The target is the oligomerization domain of the carbamoyl-phosphate synthetase large chain from Rhodobacterales.

Target sequence: MARSRLDRDLDRALLDQDQRRRVEETLGDMPRDALSALVGYGLHDSDIARYHGLPRQLVTELRELWQIPPNP

Starting antibody Fv, with heavy (HC) and light (LC) chains each numbered sequentially: VH: EVQLVQSGPEVKKPGASIKVSCRASGYTFTDYAMTWVRQAPGQGLEWMGWILISVNVKNSAQKFQGRVTMTTDTSTSTAYMEVRSLRSDDTAVYYCARDSDRRGRGISIEYWGQGTLVTVSS VL: DIVMTQSPLSLPVTLGQPASISCRSSRGVVDRNGNNRLNWFQQRPGQSPRRLIHNASNRDSGVPDRFSGSGSRTDFTLKISRVEAEDVGVYYCMQDYEFPLTFGQGTKVEIK

Structure prediction before any mutation:
């Protein structure tokens, strides 16, 4: 089976296995859509990190990888 | 006007499951999150979980993980909360609640359903 | 988890007199915008909760101005300047700073 689109995106972000697991556990199997929706909901990177238990830097890296504009 | 109308009261036996519905109106259902809170008779409020509807992102209180499932049906603007393996101490009024205006940049609850009494008795 | 501790748990009051309810969080609840993520709810007998105050001090639309909230970081207060009969019920503080969302134990206000 070919690797998932998610696996390819996480490779680009240079995530290790622990970080990948945390992303899947917290944002689910469509983490780009989840992150985009959390930003659209009005959350800043620090809010997303705080609510969902992800390192703030990881949230920022994924948001930039997926070209999701931050809230002002 | 924001309204959350919940399914009616139910009586269940231990070991059964319950699925409470919460029908939303007066706003764009997929723009918001839904929170579930319960209250045992004579007791305080207890947060159960939260679901961001557009993308089905969820968070649940640890005591409920593994036996609570939150889902939605966007075609009917209805949220569901299912509790499996019911015990007598799951007897409570179950509430759905919608978050506030997102301009405050947080996850807050403002609008509440009328509550659904679930009684678990042998 | 952030523990919310209310005092008193029972508050008998005389009509027309002030009432004050304390809420303390086990950790600071100030977000990146400087907002104290603390809410106050009123639950009248047999009814769903109703939010009175958000962000510690912001009164919700339609809430009488006899209700006010104050405090910061970990120490918060709800005040009713002159208690009316319709104010009977249980009052809860709640933090929405982080998951899990947590409530205080409740303060039962009743007319003596």
């Amino acid at each position: 089976m070919a690797r998932s689109r998610l696996d390819r995106d996480l490779d680009r972000a240079l995530l290790d296995q622990d970080q990948r697991r945390r992303v899947e556990e917290t944002l689910g199997d469509m983490p780009r859509d989840a992150l985009s929706a959390l930003v659209g909901y009005g959350l800043h990177d620090s809010d997303i990190a705080r609510y969902h238990g992800l390192p703030r830097q990881l949230v920022t890296e994924l948001r930039e990888l997926w070209q999701i504009p931050p809230n002002p | 006007e924001v309204q959350l109308v919940q399914s009616g009261p139910e009586v269940k036996k231990p070991g059964a499951s319950i699925k409470v519905s919460c029908r939303a109106s007066g706003y764009t259902f997929t723009d918001y999150a839904m929170t579930w809170v319960r209250q045992a008779p004579g007791q305080g409020l207890e947060w159960m979980g939260w679901i961001l509807i557009s993308v089905n992102v969820k968070n649940s209180a640890q005591k409920f993980q593994g036996r609570v499932t939150m889902t939605t049906d966007t075609s009917t603007s209805t949220a569901y909360m299912e509790v499996r393996s019911l015990r007598s101490d799951d007897t409570a009024v179950y509430y759905c609640a919608r978050d506030s205006d997102r301009r405050g940049r947080g996850i807050s609850i403002e609008y509440w359903g009328q509550g659904t009494l679930v009684t678990v008795s042998s | 988890d952030i523990v919310m501790t209310q005092s008193p748990l029972s508050l008998p009051v005389t009509l027309g007199q002030p009432a004050s309810i304390s809420c303390r969080s086990s950790r600071g609840v100030v977000d990146r915008n400087g907002n104290n993520r603390l809410n106050w709810f009123q639950q009248r007998p047999g009814q769903s909760p109703r939010r009175l105050i958000h962000n510690a001090s912001n009164r919700d639309s339609g809430v009488p101005d006899r209700f006010s909230g104050s405090g910061s970081r970990t120490d918060f207060t709800l005040k009713i300047s002159r208690v009316e009969a319709e104010d009977v019920g249980v009052y809860y503080c709640m933090q929405d700073y982080e998951f899990p969302l947590t409530f205080g134990q409740g303060t039962k206000v009743e007319i003596k």

All structures and binding effects described here come from prediction, not from measurement.

## Variant 1: LC Y97N

Against the target, the LC Y97N form is predicted to perform far worse than the starting design. In CDR-L3, Y97 rests against target R50 and hydrogen-bonds to it through the backbone. The variant yields no reliable pose, but a small amide probably cannot replace the broad surface that a ring offers arginine. The starting design remains the incumbent.

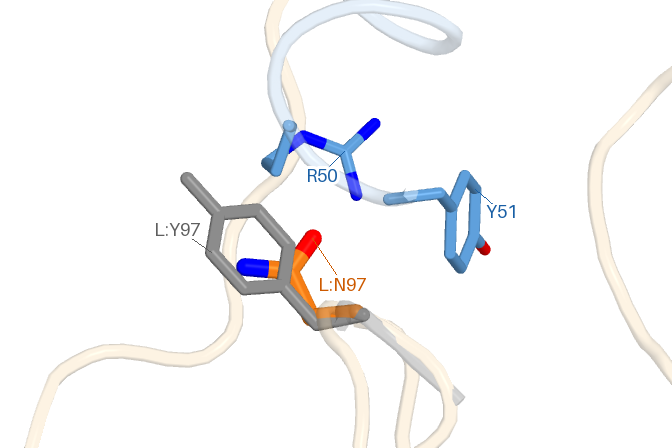
LC Y97N overlaid on the incumbent's pose, with the old side chain gray, the new one orange and target R50 and Y51 blue. Dashes in these pictures mark polar contacts in a single prediction; the discussion ignores those that don't recur across predictions.

## Variant 2: HC G106Y

HC G106Y appears to impair predicted binding severely. G106, in CDR-H3, only grazes target Y41, L43 and Y51, and the variant cannot be placed with confidence. There may be no room for a ring, or the loop may need glycine's flexibility.

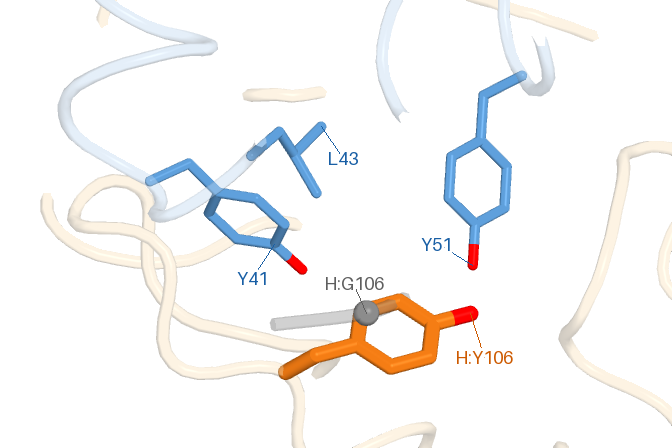
HC G106Y overlaid on the incumbent's pose, with target Y41, L43 and Y51.

## Variant 3: HC L52Y and R105S

According to the prediction, HC L52Y with R105S makes the binder worse at holding the target. L52, in CDR-H2, lies against a hydrophobic helical patch formed by target A37, L38 and Y41, while R105, in CDR-H3, just brushes target G42. No dependable pose emerges, and the loss cannot be assigned to either change.

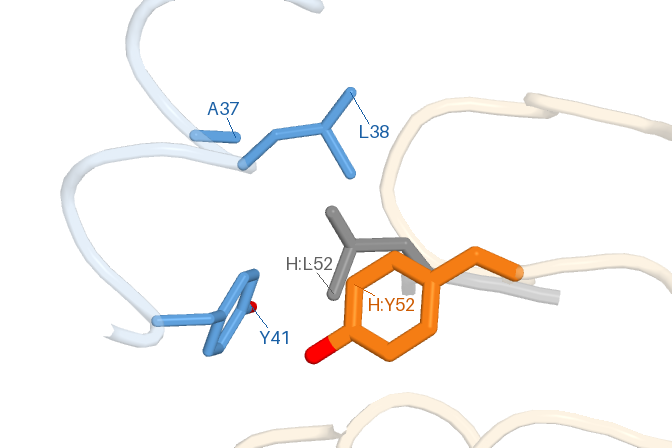
HC L52Y with target A37, L38 and Y41.

## Variant 4: HC L52G

Once HC L52G is introduced, the modelled interaction weakens sharply. Glycine removes the side chain that covers target A37, L38 and Y41. The variant's pose is uncertain, but losing that nonpolar cover is a likely cause.

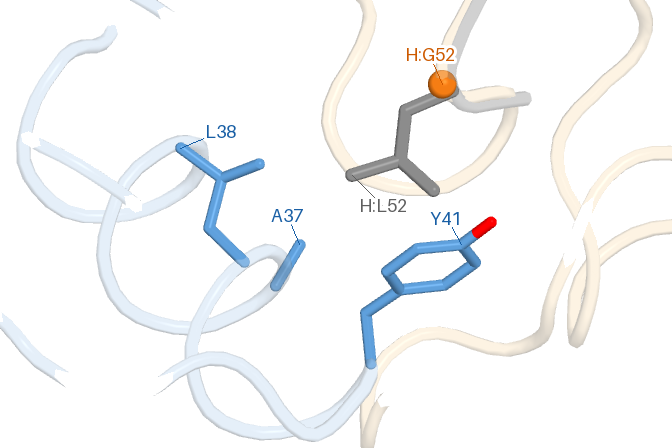
HC L52G overlaid on the incumbent's pose, with target A37, L38 and Y41.

## Variant 5: LC Y97K

The LC Y97K form performs worse than the incumbent in the prediction, and has no trustworthy pose. Lysine takes away the ring beside target R50 and brings a positive charge toward it. Since neutral asparagine also fares poorly, the missing ring may matter more than the charge.

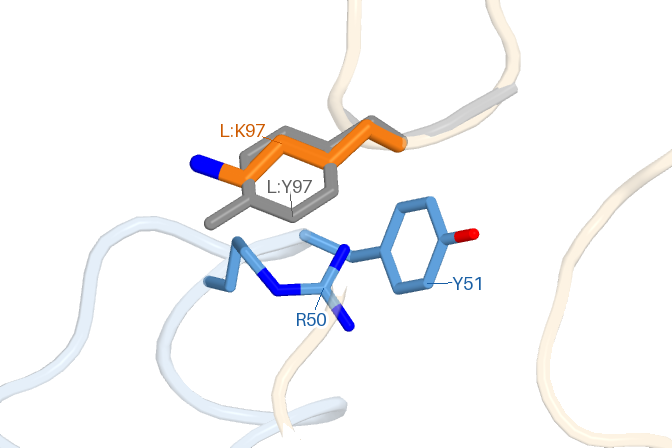
LC Y97K overlaid on the incumbent's pose, with target R50 and Y51.

## Variant 6: HC Y32R

HC Y32R appears to improve predicted binding. The CDR-H1 tyrosine has no steady contact with the target, and arginine only skims target Y41. Elsewhere, LC N33 gains a hydrogen bond to target H44 and LC F99 settles against target H52, so the benefit may be indirect. This variant becomes the incumbent.

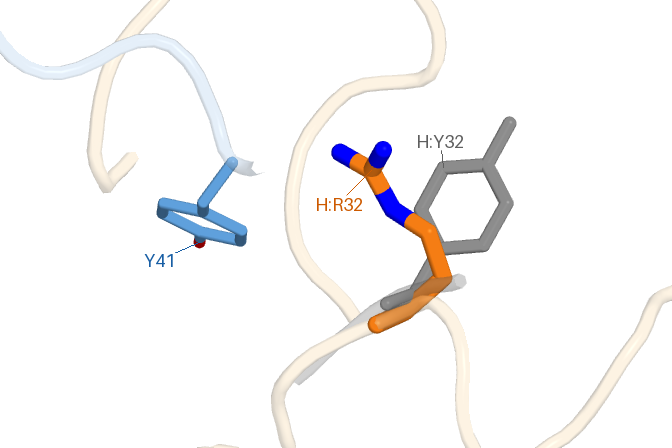
HC Y32R with target Y41.

## Variant 7: HC L52Q

According to the prediction, HC L52Q makes the binder much worse at holding the target. Glutamine loses leucine's contact with target L38 and only grazes A37 and Y41, although LC R32 gains contact with target H44. The two side chains are similar in size, which suggests that the patch disfavors the polar amide.

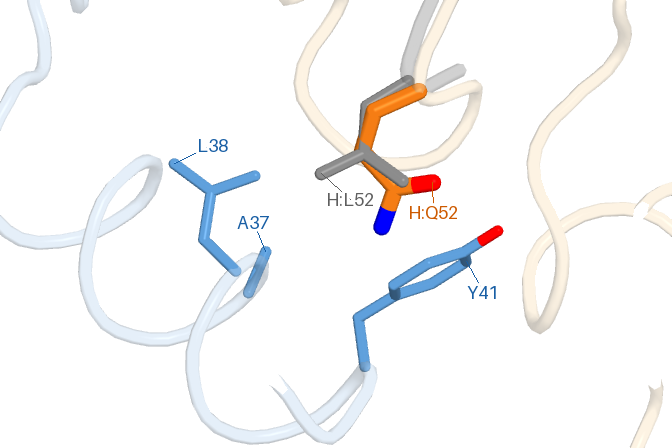
HC L52Q with target A37, L38 and Y41.

## Variant 8: HC R32T and L52I

With HC R32T and L52I introduced, the computed interaction weakens greatly. Threonine skims target Y41 much as arginine does, while isoleucine keeps target L38 but lets go of A37 and Y41. HC W50 shifts from target H52 to L38 and HC V55 leaves target D33 and A34, though LC F99 gains a backbone hydrogen bond with target Y51. Isoleucine's branching near the backbone may fit poorly, but R32T could also contribute.

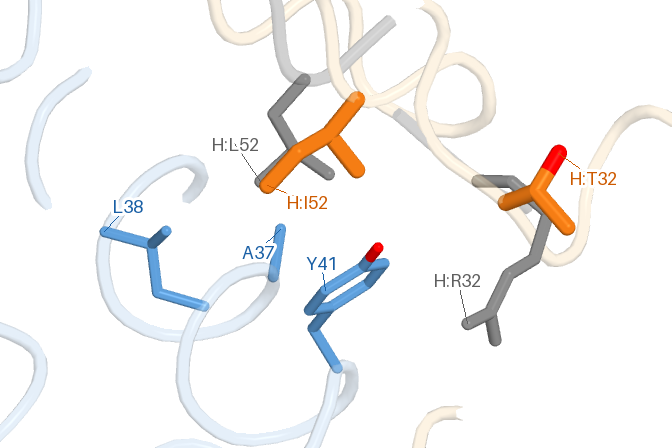
HC L52I and R32T with target A37, L38 and Y41.

## Variant 9: HC N59Y

Against the target, the HC N59Y form is expected to do worse than the incumbent. N59, in CDR-H2, lightly touches target Y51 and H52. Tyrosine keeps only the faint Y51 contact, and LC F99 comes away from target H52. The added bulk seems to disturb its surroundings without finding a surface of its own.

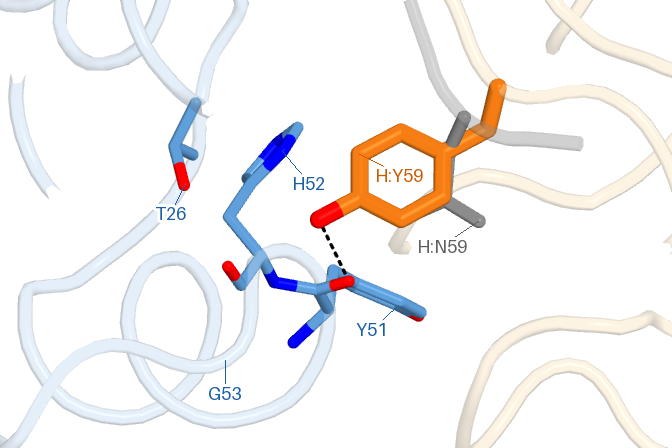
HC N59Y with target T26, Y51, H52 and G53.

## Variant 10: HC N59D

HC N59D appears to impair modelled binding. Aspartate keeps the light contacts with target Y51 and H52. HC I107 trades target Y41 for L43 and a backbone hydrogen bond to Y51, HC V55 loses target D33, and LC D31 moves away from the like-charged target D47. These mixed shifts do not clearly explain the loss.

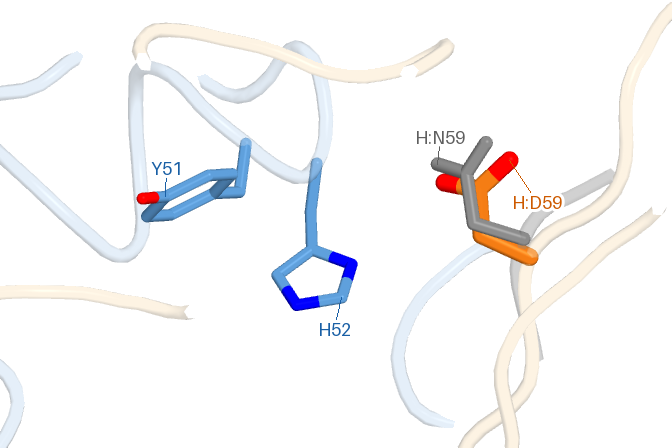
HC N59D with target Y51 and H52.

## Variant 11: HC L52Y and LC D31S

According to the prediction, HC L52Y with LC D31S leaves the binder worse at holding the target. Tyrosine meets target A37 and Y41 and hydrogen-bonds to the A37 backbone, but loses L38. Serine, in CDR-L1, removes a negative charge near target D47 and only brushes D47 and R50. HC V55 also loses target D33, and LC F99 loses target H52. Both variants carrying L52Y fare worse, which casts suspicion on the ring, though neither isolates it.

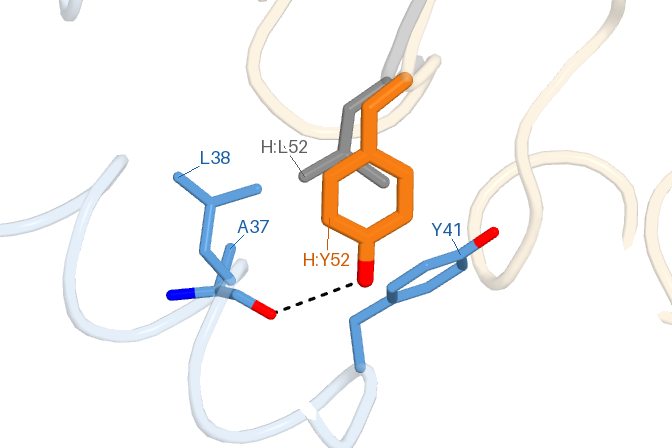
HC L52Y with target A37, L38 and Y41.

## Variant 12: HC L52M

Once HC L52M is introduced, the predicted interaction persists at about the same strength. Methionine covers target A37, L38 and Y41 as leucine does. Nearby contacts reshuffle, with HC R32 and A33 gaining on target Y41 as HC W50 and I107 lose it. A flexible, nonpolar side chain that spans the patch seems sufficient. The incumbent keeps L52.

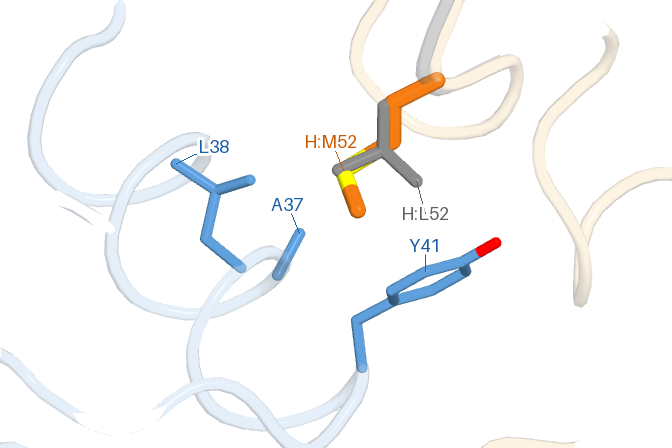
HC L52M with target A37, L38 and Y41.

## Variant 13: LC Y97F and E98I

The form with LC Y97F and E98I is predicted to perform on a par with the incumbent. Phenylalanine preserves the packing and backbone hydrogen bond with target R50, suggesting that the hydroxyl is dispensable. Isoleucine leans on R50 where glutamate only skims R50 and Y51, while LC F99 loses target H52. The effects could offset each other, and neither change is kept.

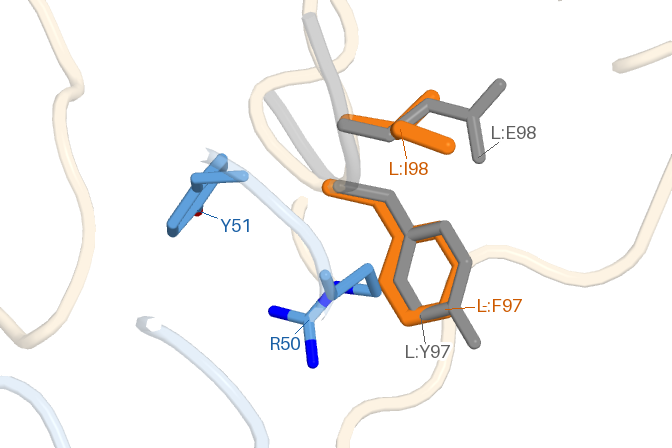
LC Y97F and E98I with target R50 and Y51.

## Variant 14: LC Y97I

LC Y97I appears to impair computed binding. Isoleucine still meets target R50 and keeps the backbone hydrogen bond. HC I107 shifts from target Y41 toward L43 and some like-charge pairings ease, so the contacts alone do not explain the loss. Taken with the asparagine, lysine and phenylalanine variants, the result suggests that R50 prefers a flat aromatic partner.

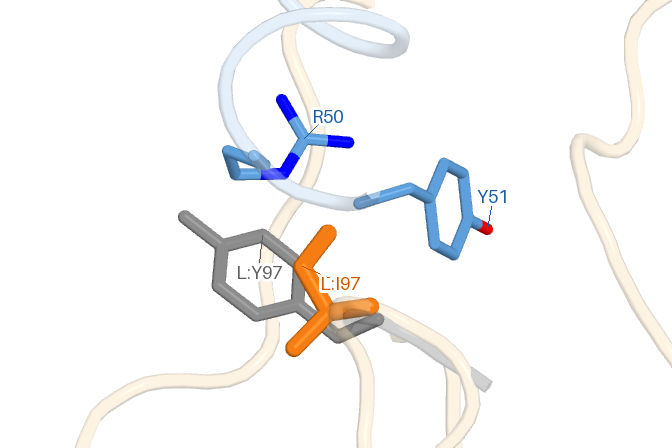
LC Y97I with target R50 and Y51.

## Variant 15: LC R32E

According to the prediction, LC R32E makes the binder better at holding the target. In CDR-L1, arginine lies against target S46 with its positive charge close to target R56. Glutamate keeps the S46 contact, adds a hydrogen bond to it and forms a salt bridge with R56. Turning repulsion into attraction probably accounts for the gain. The new incumbent carries LC R32E alongside HC Y32R.

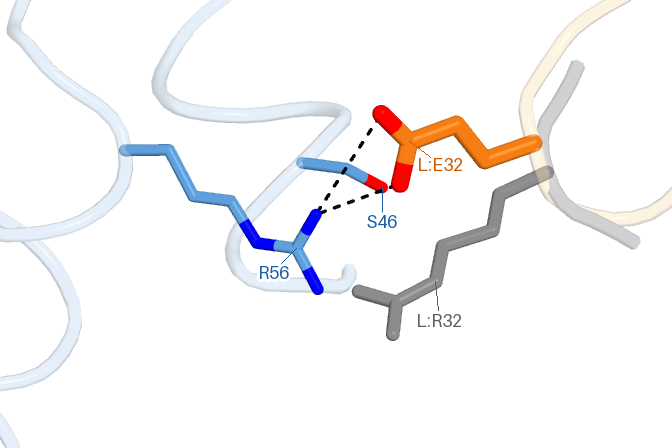
LC R32E with target S46 and R56.

## Variant 16: HC I107F

With HC I107F introduced, the modelled interaction stays about as strong. In the incumbent, this CDR-H3 isoleucine rests on target Y51. Phenylalanine reaches target Y41 and L43 as well, but HC L52 loses target A37, which may cancel the benefit. The incumbent keeps I107.

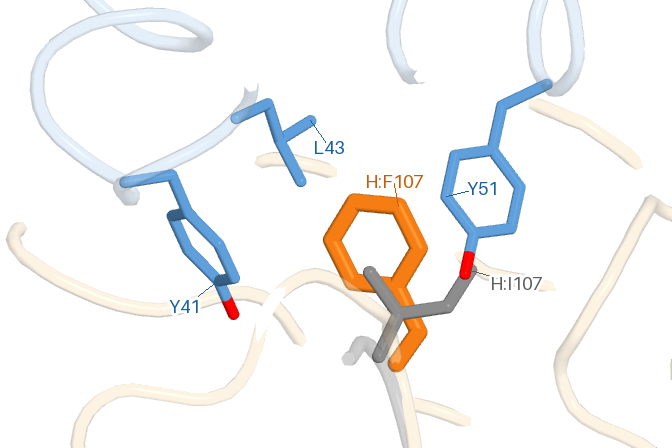
HC I107F with target Y41, L43 and Y51.

## Variant 17: LC N33D and L101F

Against the target, the form with LC N33D and L101F is predicted to outperform the incumbent. Aspartate, in CDR-L1, keeps asparagine's hydrogen bond to target H44. In CDR-L3, leucine has no steady target contact, whereas phenylalanine reaches target Y51. HC R105 gains a hydrogen bond to the target P72 backbone, HC I107 meets target L43, and LC E32 shifts its packing from target S46 to H44. Aromatic packing and a charged partner for histidine are both plausible benefits, but they cannot be separated. Both changes are kept.

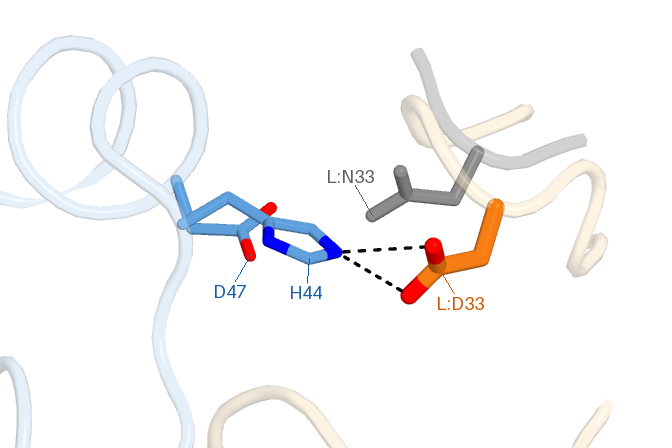
LC N33D with target H44 and D47.

## The resulting design

The best design overall carries HC Y32R with LC R32E, N33D and L101F. It is predicted to bind far better than the starting design, with a confidently modelled interface.

Final sequence: VH: EVQLVQSGPEVKKPGASIKVSCRASGYTFTDRAMTWVRQAPGQGLEWMGWILISVNVKNSAQKFQGRVTMTTDTSTSTAYMEVRSLRSDDTAVYYCARDSDRRGRGISIEYWGQGTLVTVSS VL: DIVMTQSPLSLPVTLGQPASISCRSSRGVVDEDGNNRLNWFQQRPGQSPRRLIHNASNRDSGVPDRFSGSGSRTDFTLKISRVEAEDVGVYYCMQDYEFPFTFGQGTKVEIK

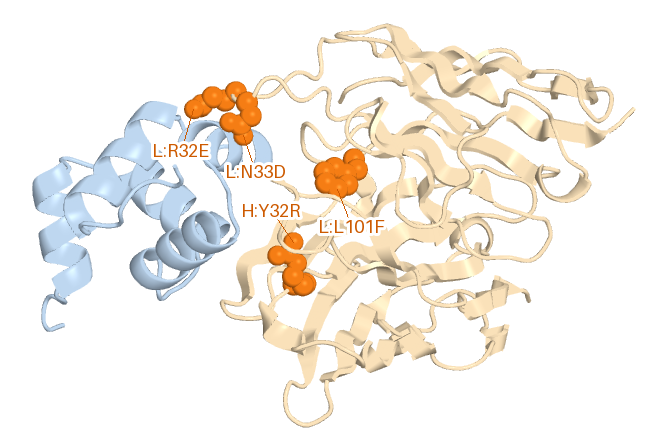
The final complex, with the target pale blue, the binder pale orange and side chains that differ from the start as orange spheres.

## What the target wants

The predictions favor nonpolar cover over the helix bearing target A34, A37, L38 and Y41. HC V55 and V57 supply part of it, and HC position 52 does best with leucine or methionine. Target Y41 is also enclosed by HC R32, A33 and D99, the last two forming hydrogen bonds to it.

On the helix bearing target R50 and Y51, they favor an aromatic ring at LC position 97 against R50. Hydrophobic side chains surround Y51, namely LC F99, LC F101 and isoleucine or phenylalanine at HC position 107, and LC D96 and HC I107 add backbone hydrogen bonds.

Around target H44, S46 and R56, the predictions favor polar partners: glutamate at LC position 32 for S46 and R56, and a hydrogen-bonding residue at LC position 33 for H44.

They disfavor a positive charge facing target R56, glycine or glutamine at HC position 52, nonaromatic residues at LC position 97, tyrosine in place of HC G106, and tyrosine or aspartate in place of HC N59. Tyrosine and isoleucine at HC position 52 also look unfavorable, though both appear only in paired changes.